Substitutions in a nanobody directed at the APBA1 PID domain

The target is the PID domain of human amyloid-beta A4 precursor protein-binding family A member 1 (APBA1).

Target sequence: DGIIFAANYLGSTQLLSDKTPSKNVRMMQAQEAVSRIKMAQKLAKSRKKAPEGESQPMTEVDLFISTQRIKVLNADTQETMMDHPLRTISYIADIGNIVVLMARRRMPRSNSQENVEASHPSQDGKRQYKMICHVFESEDAQLIAQSIGQAFSVAYQEFLRANGINPEDLSQKEYSDLLNTQDMYND

Starting nanobody, numbered sequentially along the chain: QLQLVESGGGLVQAGGSMRLSCAASRNVLNYLMGWHRQAPGKQRELVAKILLDLTAYADSVKGRFTISRDNTKNTVYLQMNSLKVEDTAVYYCAARDPSRRETYWGQGTQVTVSS

The two are predicted to dock like this:
């Protein structure tokens, strides 16, 4: 029911964009997030002055990838660190040995009525879309990105079949166009 | 314990083709299988890897090399076309559960490309 990859979790950063960006802008946001997180790791290491067994700024994780969700578990404790339904993943990219995963955040239900927040549109700009970028390192980064892309393709085929559309009836161009309008994957 | 045995290496002229095989001692269906190579005085480097139907290649071999597997024989292949002298190396088969960090290695097979 899924594929598991070993990886190192390097960190996360929040994107403040309130609009759905183009594919090119998403790649630039991914590269910027990688740069910010790598710089933060270098600064943390230089300040610790650890003797021999330097503490790692990264966390070893297991990435679980399925057609329904992506989960990140602590490799040692097996506690779930992240659990993102596939529908909330808006972007995935591999950059060398780095994987960037962007997910949309849901607004908390316990503190507010969503109807009340929707009735104040003048403040929607920065808070309507809250996206988080998770950055991982793995020697399998290309395969991880391919596996997530395949999960999206399979999930989309299931969606089409449930709505009476046979994916095999689409031309290769039509199918590729539909996949490209989904904010799932950019190589 | 998983054992990997490479075969198919040897001497070949530049521009030629060669196919390497790696037989696993047991079922490796869910393993990340791969080929690495080590030229004299250099670090071992990834050549190609395969997990299920997913593949990845080093830039230096893309378009020339093809990794494939036959799950009924627990065997992984590396088809090497348009060989260059710089492809000369000992080629190693590798297997790893993708959720783990430990890798099983074969003993290697020598590939020598002559000009």
């Amino acid at each position: 029911d899924g594929i598991i990859f070993a990886a190192n979790y390097l960190g996360s950063t929040q994107l403040l964009s309130d609009k759905t960006p183009s594919k090119n802008v998403r790649m630039m946001q991914a590269q910027e997030a990688v740069s910010r997180i790598k710089m933060a790791q270098k600064l943390a290491k230089s300040r610790k002055k650890a003797p021999e067994g330097e503490s790692q700024p990264m966390t070893e994780v297991d990435l679980f990838i399925s057609t329904q969700r992506i989960k990140v578990l602590n490799a040692d404790t097996q506690e779930t660190m992240m659990d993102h339904p596939l529908r909330t993943i808006s972007y995935i990219a591999d950059i060398g040995n780095i994987v960037v995963l962007m997910a949309r955040r849901r607004m908390p239900r316990s503190n507010s009525q969503e109807n009340v927040e929707a009735s104040h549109p003048s403040q929607d700009g920065k808070r309507q879309y809250k996206m988080i970028c998770h950055v991982f390192e793995s020697e399998d980064a290309q395969l991880i990105a391919q596996s997530i892309g395949q999960a999206f393709s399979v999930a989309y085929q299931e969606f089409l079949r449930a709505n009476g559309i046979n994916p095999e009836d689409l031309s290769q161009k039509e199918y590729s166009d539909l996949l490209n309008t989904q904010d799932m994957y950019n190589d | 314990q998983l054992q990997l045995v490479e075969s198919g290496g040897g001497l070949v002229q530049a521009g030629g083709s060669m196919r390497l095989s790696c037989a696993a001692s047991r079922n490796v269906l869910n393993y990340l299988m791969g080929w690495h190579r080590q030229a004299p005085g250099k670090q071992r480097e990834l050549v190609a890897k395969i997990l299920l139907d997913l593949t990845a290649y080093a830039d230096s071999v893309k378009g020339r090399f093809t990794i494939s597997r036959d799950n009924t024989k627990n065997t992984v292949y590396l088809q090497m076309n348009s060989l260059k002298v710089e492809d000369t190396a000992v080629y190693y088969c590798a297997a790893r559960d993708p959720s783990r960090r430990e890798t099983y290695w074969g003993q290697g097979t020598q590939v020598t490309v002559s000009s």

All structures and binding effects are computed predictions, so experiments might show otherwise.

1. The first round makes S99L in CDR3 of the starting nanobody, which has no reliable placement on the target and hence no assignable contacts. Predicted affinity turns out equally poor. The variant cannot be placed either, and S99 stays.

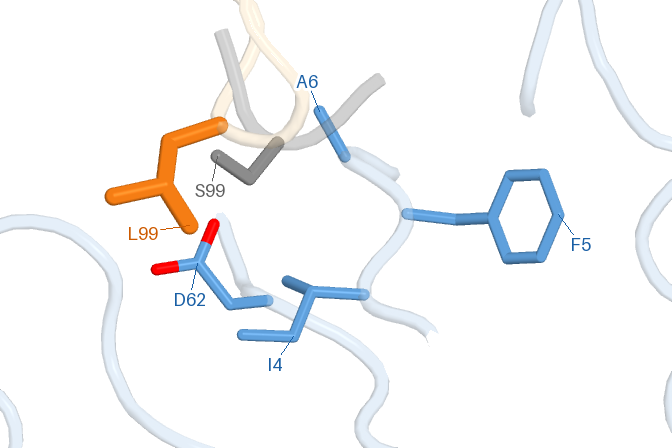
S99L with target I4, F5, A6 and D62, showing the old side chain in gray, the new in orange and target residues in blue. Only one of the repeated predictions is pictured each time, with dashes for its possible hydrogen bonds; the text counts only contacts that most of the models share.

2. L52D puts a negative charge in place of a CDR2 leucine whose contacts are likewise unknown. The modelled grip neither tightens nor loosens. There is still no defined interface to interpret, and the starting design is kept.

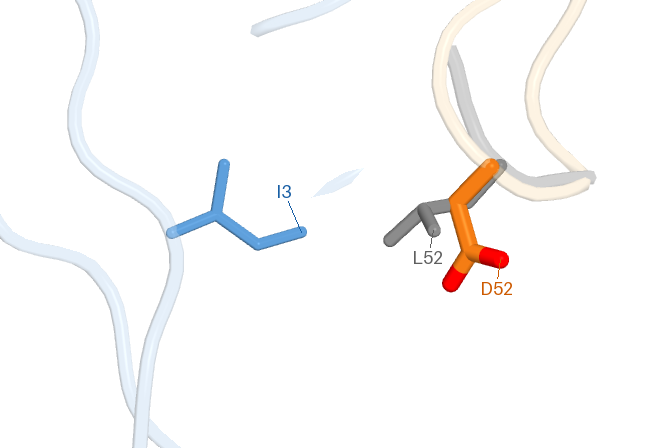
L52D with target I3.

3. A56W/P98F/S99L introduces larger hydrophobic side chains at three positions without known partners in CDR2 and CDR3. The variant seems, in prediction, to bind as poorly as the start. The added bulk yields no settled binding mode and is dropped.

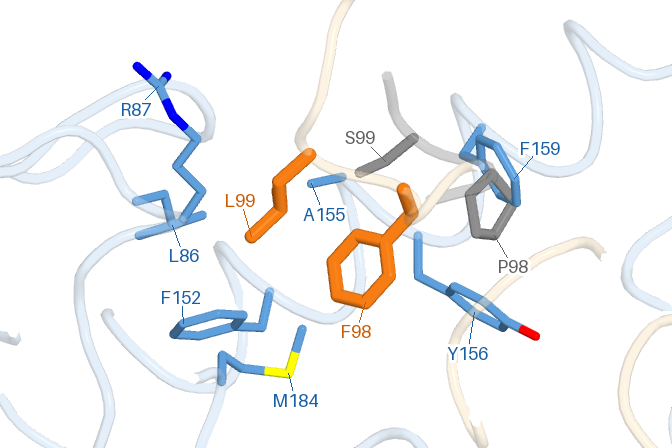
P98F/S99L with target residues including L86, F152 and Y156, the old binder overlaid on the new placement.

4. L52Y/D53T replaces neighboring CDR2 residues, neither with established contacts. The computed change in binding is a large increase, and this becomes the best design so far. The nanobody now takes a definite position, with Y52 against target strand residue I3 and T53 hydrogen-bonded to target helix residue Q150. A ring may cover the isoleucine well, while a small hydroxyl side chain suits the glutamine amide, but neither substitution can be credited alone.

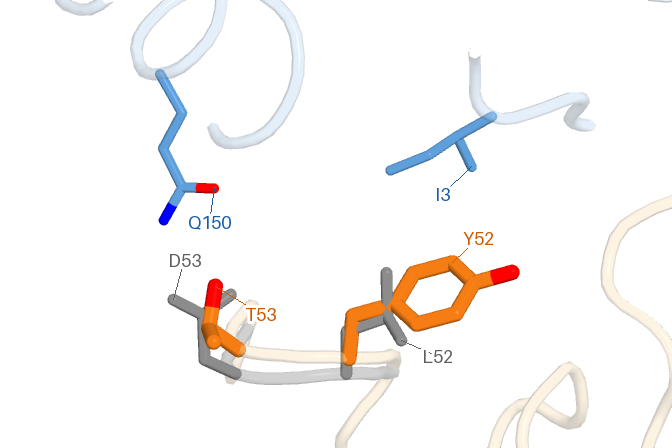
L52Y/D53T with target I3 and Q150.

5. R96H alters a CDR3 arginine that forms salt bridges with target loop residues E139 and D140. The substitution weakens predicted binding, and R96 is retained. The variant has no dependable placement, probably because histidine, shorter and mostly neutral, cannot engage both carboxylates.

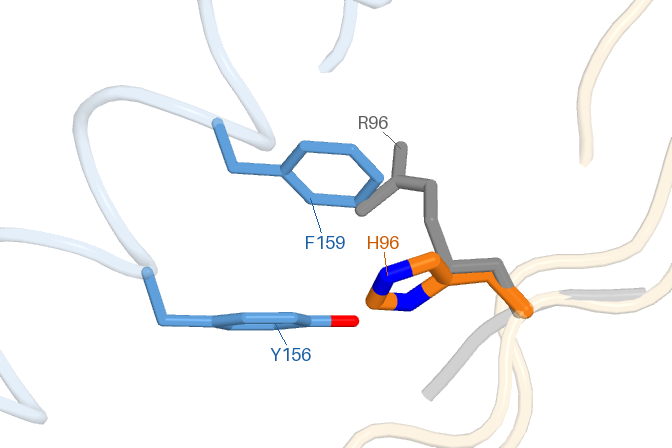
R96H with target Y156 and F159, the old binder overlaid on the new placement.

6. K49Y/T55Y/S99W installs three aromatic residues. Binder K49 forms a salt bridge with target D140, hydrogen-bonds to the E139 backbone and rests against L143. The binder's T55 backbone bonds to target Q146, and its S99 touches target I4. Assessed computationally, the variant falls far below the best design so far and is discarded. Its contacts cannot be resolved. Losing the positive charge beside the acidic loop is a plausible cause, as is crowding by any of the rings.

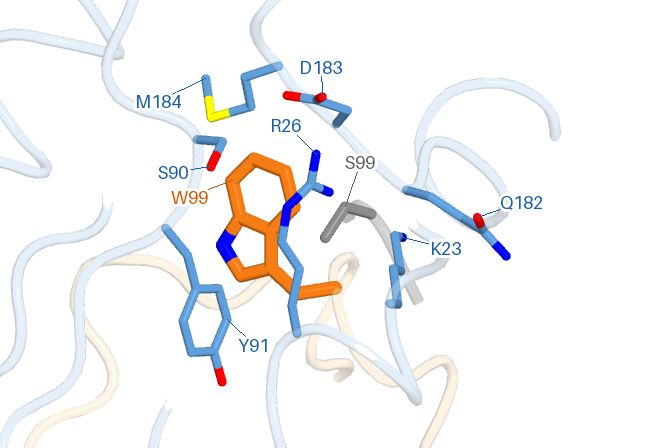
S99W with target residues including K23, Y91 and M184, the old binder overlaid on the new placement.

7. Y52W enlarges the binder ring that lies against target I3. Predicted affinity turns out far lower, so tyrosine stays. The nanobody no longer has a clear position, which suggests that aromatic character is not enough here. The indole may be too large, or the tyrosine hydroxyl may matter in a way the contacts do not reveal.

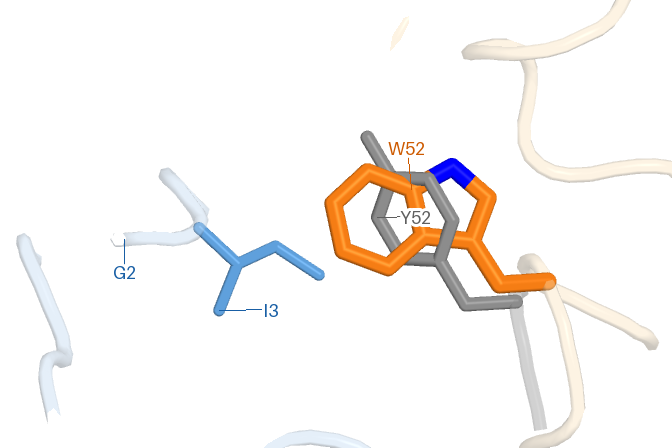
Y52W with target G2 and I3.

8. T53N/R96N/S99F changes the binder residues that respectively hydrogen-bond to target Q150, pair with E139 and D140, and touch I4. The modelled grip loosens sharply, and the set is rejected. No trustworthy interface remains. Removal of the arginine probably contributes, given round 5, although the other substitutions may add to the loss.

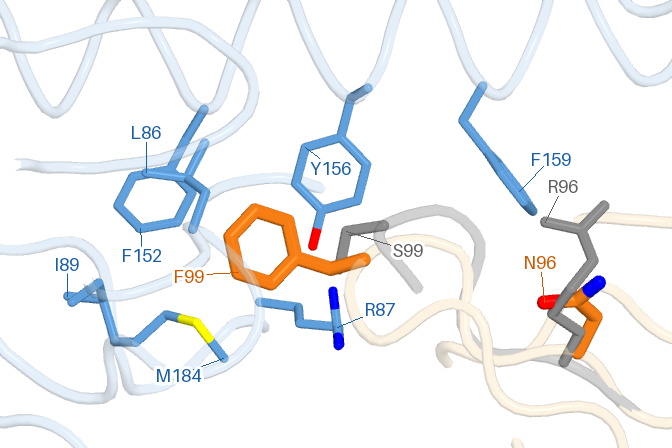
R96N/S99F with target residues including L86, F152 and F159, the old binder overlaid on the new placement.

9. L32N/P98A replaces a CDR1 leucine touching target L143 and a CDR3 proline that lies against target F5 and shares a backbone hydrogen bond with target A6. The variant appears to bind about as strongly as the best design so far in prediction, and is not carried forward. Binder N32 hydrogen-bonds to target D140, while A98 preserves the proline's contacts. Binder R101 gains salt bridges with target E60 and D62 and a bond to the V61 backbone, but binder T53 loses its bond to target Q150. These gains and losses may roughly cancel.

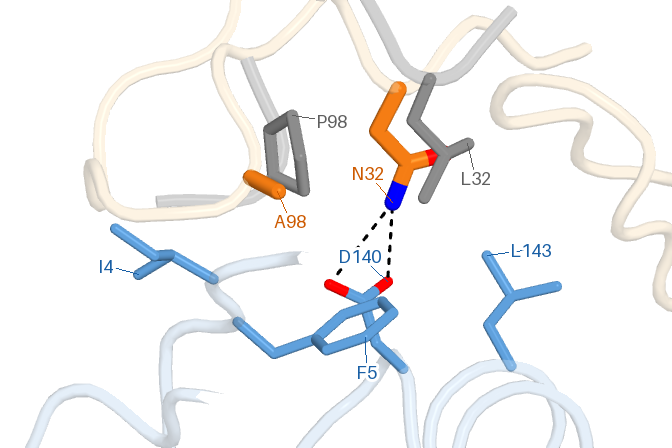
L32N/P98A with target I4, F5, D140 and L143.

10. L54I/R101E changes a binder leucine lying along target helix residues Q146, S147 and Q150, and an arginine hydrogen-bonded to target N8. The expected change in binding is a large decrease, and neither substitution is kept. The variant's placement is uncertain. Glutamate may be repelled by target E60 and D62, and the branching of isoleucine near the backbone may fit the helix poorly, but this round cannot separate the effects.

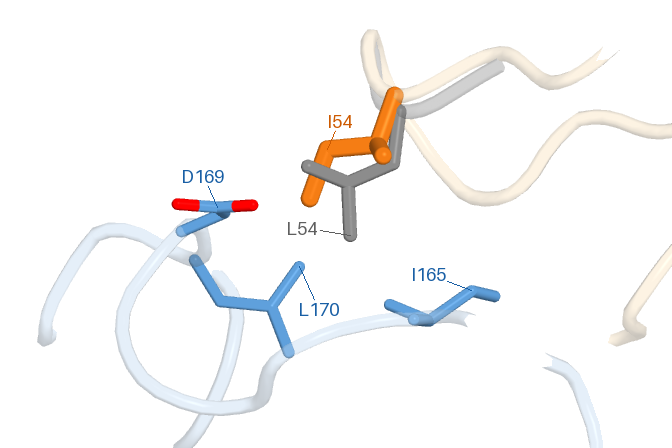
L54I with target I165, D169 and L170, the old binder overlaid on the new placement.

11. A56E puts a longer, acidic side chain at a CDR2 position touching target Q142 and L143. It strengthens predicted binding and joins the best design so far. Binder E56 still meets target Q142, but leaves L143 and forms no new hydrogen bond or salt bridge. The contacts therefore do not explain the gain.

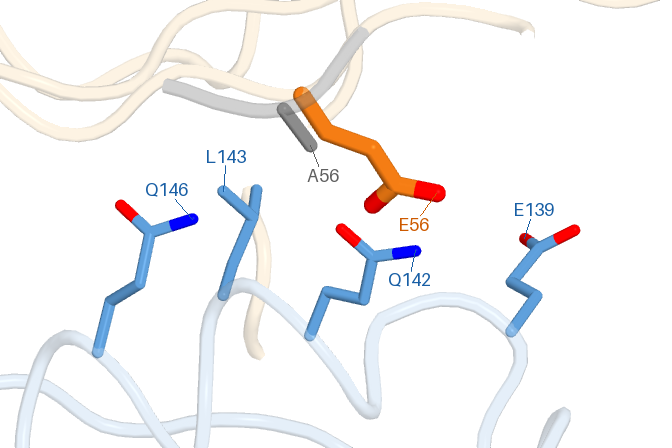
A56E with target E139, Q142, L143 and Q146.

12. L29A/D97L/T103Y alters one CDR1 and two CDR3 residues, none in sustained contact with the target. On computed binding, the variant outperforms the best design so far, and all three substitutions carry forward. Binder Y103 lies against target E139 and hydrogen-bonds to it, while binder A29 and L97 remain without lasting partners. Tyrosine offers the reach and the hydroxyl to engage a carboxylate, which may account for the gain, though the other two could act indirectly through loop shape or charge.

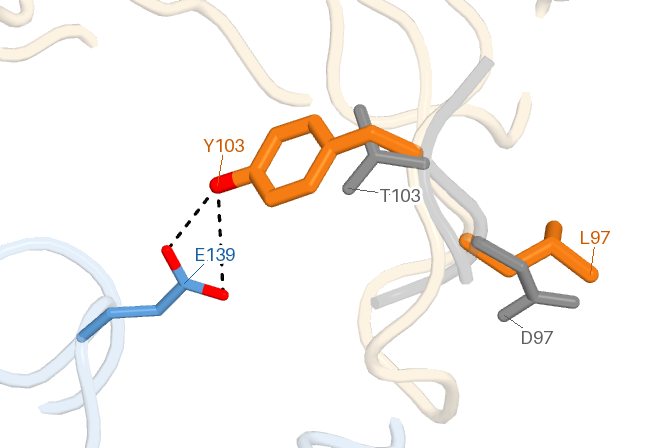
D97L/T103Y with target E139.

13. R96K/P98F/R101S changes three CDR3 residues. Binder R96 engages target E139 and D140, and binder P98 meets target F5 and A6. Binder R101 now lies against target A6 and E60, hydrogen-bonding to N8 and the A7 backbone. Predicted affinity turns out much lower, and the set is dropped. No reliable binding mode survives. Lysine may not reproduce arginine's broad reach across two carboxylates, phenylalanine may crowd the strand, and serine is probably too short to keep the contacts of R101.

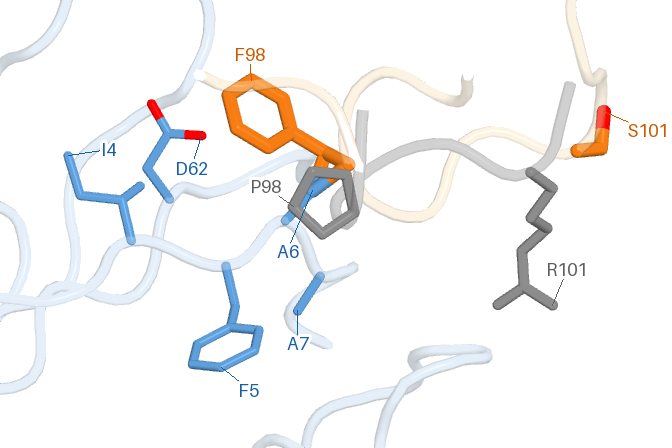
P98F/R101S with target I4, F5, A6, A7 and D62, the old binder overlaid on the new placement.

14. S99I/R101W replaces the same binder R101, along with a serine that touches target I4 and shares a backbone hydrogen bond with it. The modelled grip loosens, and the variant is set aside. Binder I99 contacts target I4 and F5 without the backbone bond, and binder W101 touches only target A6. Binder R96 and Y103 also lose their close packing against target E139. Nonpolar contact apparently fails to repay the hydrogen bonds lost along the strand.

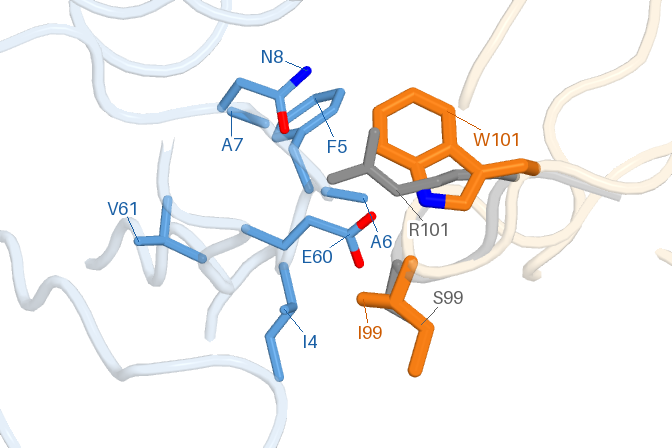
S99I/R101W with target I4 through N8, E60 and V61.

The best design overall is that of round 12, carrying L29A/L52Y/D53T/A56E/D97L/T103Y. It is predicted to bind far better than the start, through a well-defined interface.

Final sequence: QLQLVESGGGLVQAGGSMRLSCAASRNVANYLMGWHRQAPGKQRELVAKILYTLTEYADSVKGRFTISRDNTKNTVYLQMNSLKVEDTAVYYCAARLPSRREYYWGQGTQVTVSS

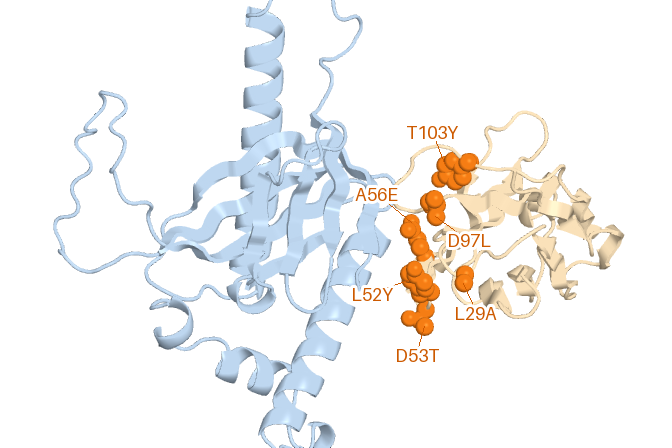
The final complex, with the target pale blue, the binder pale orange and side chains that differ from the start as orange spheres.

The predictions favor a binder that engages three parts of this target. At the acidic loop of target E139 and D140, they favor positive charge from binder K49 and R96, accompanied by a hydrogen-bond donor such as Y103. Along the target helix from Q142 to Q150, the preferred binder offers leucine at 54, a backbone hydrogen bond at 55, a small polar threonine at 53 and glutamate rather than alanine at 56. Binder L32 covers target L143, although asparagine is tolerated there alongside P98A.

Along the target strand from I3 to N8, the predictions favor binder Y52 against target I3 and binder L51 against target F5. Compact residues at binder 98 and 99 supply backbone hydrogen bonds, and a long arginine at 101 adds both packing and polar contact. The clearest things to avoid in the binder are tryptophan at 52 and histidine at 96, each tested alone. Bulky residues at 98 or 99 and replacement of K49, L54 or R101 also appear unfavorable, though only on the evidence of combined substitutions.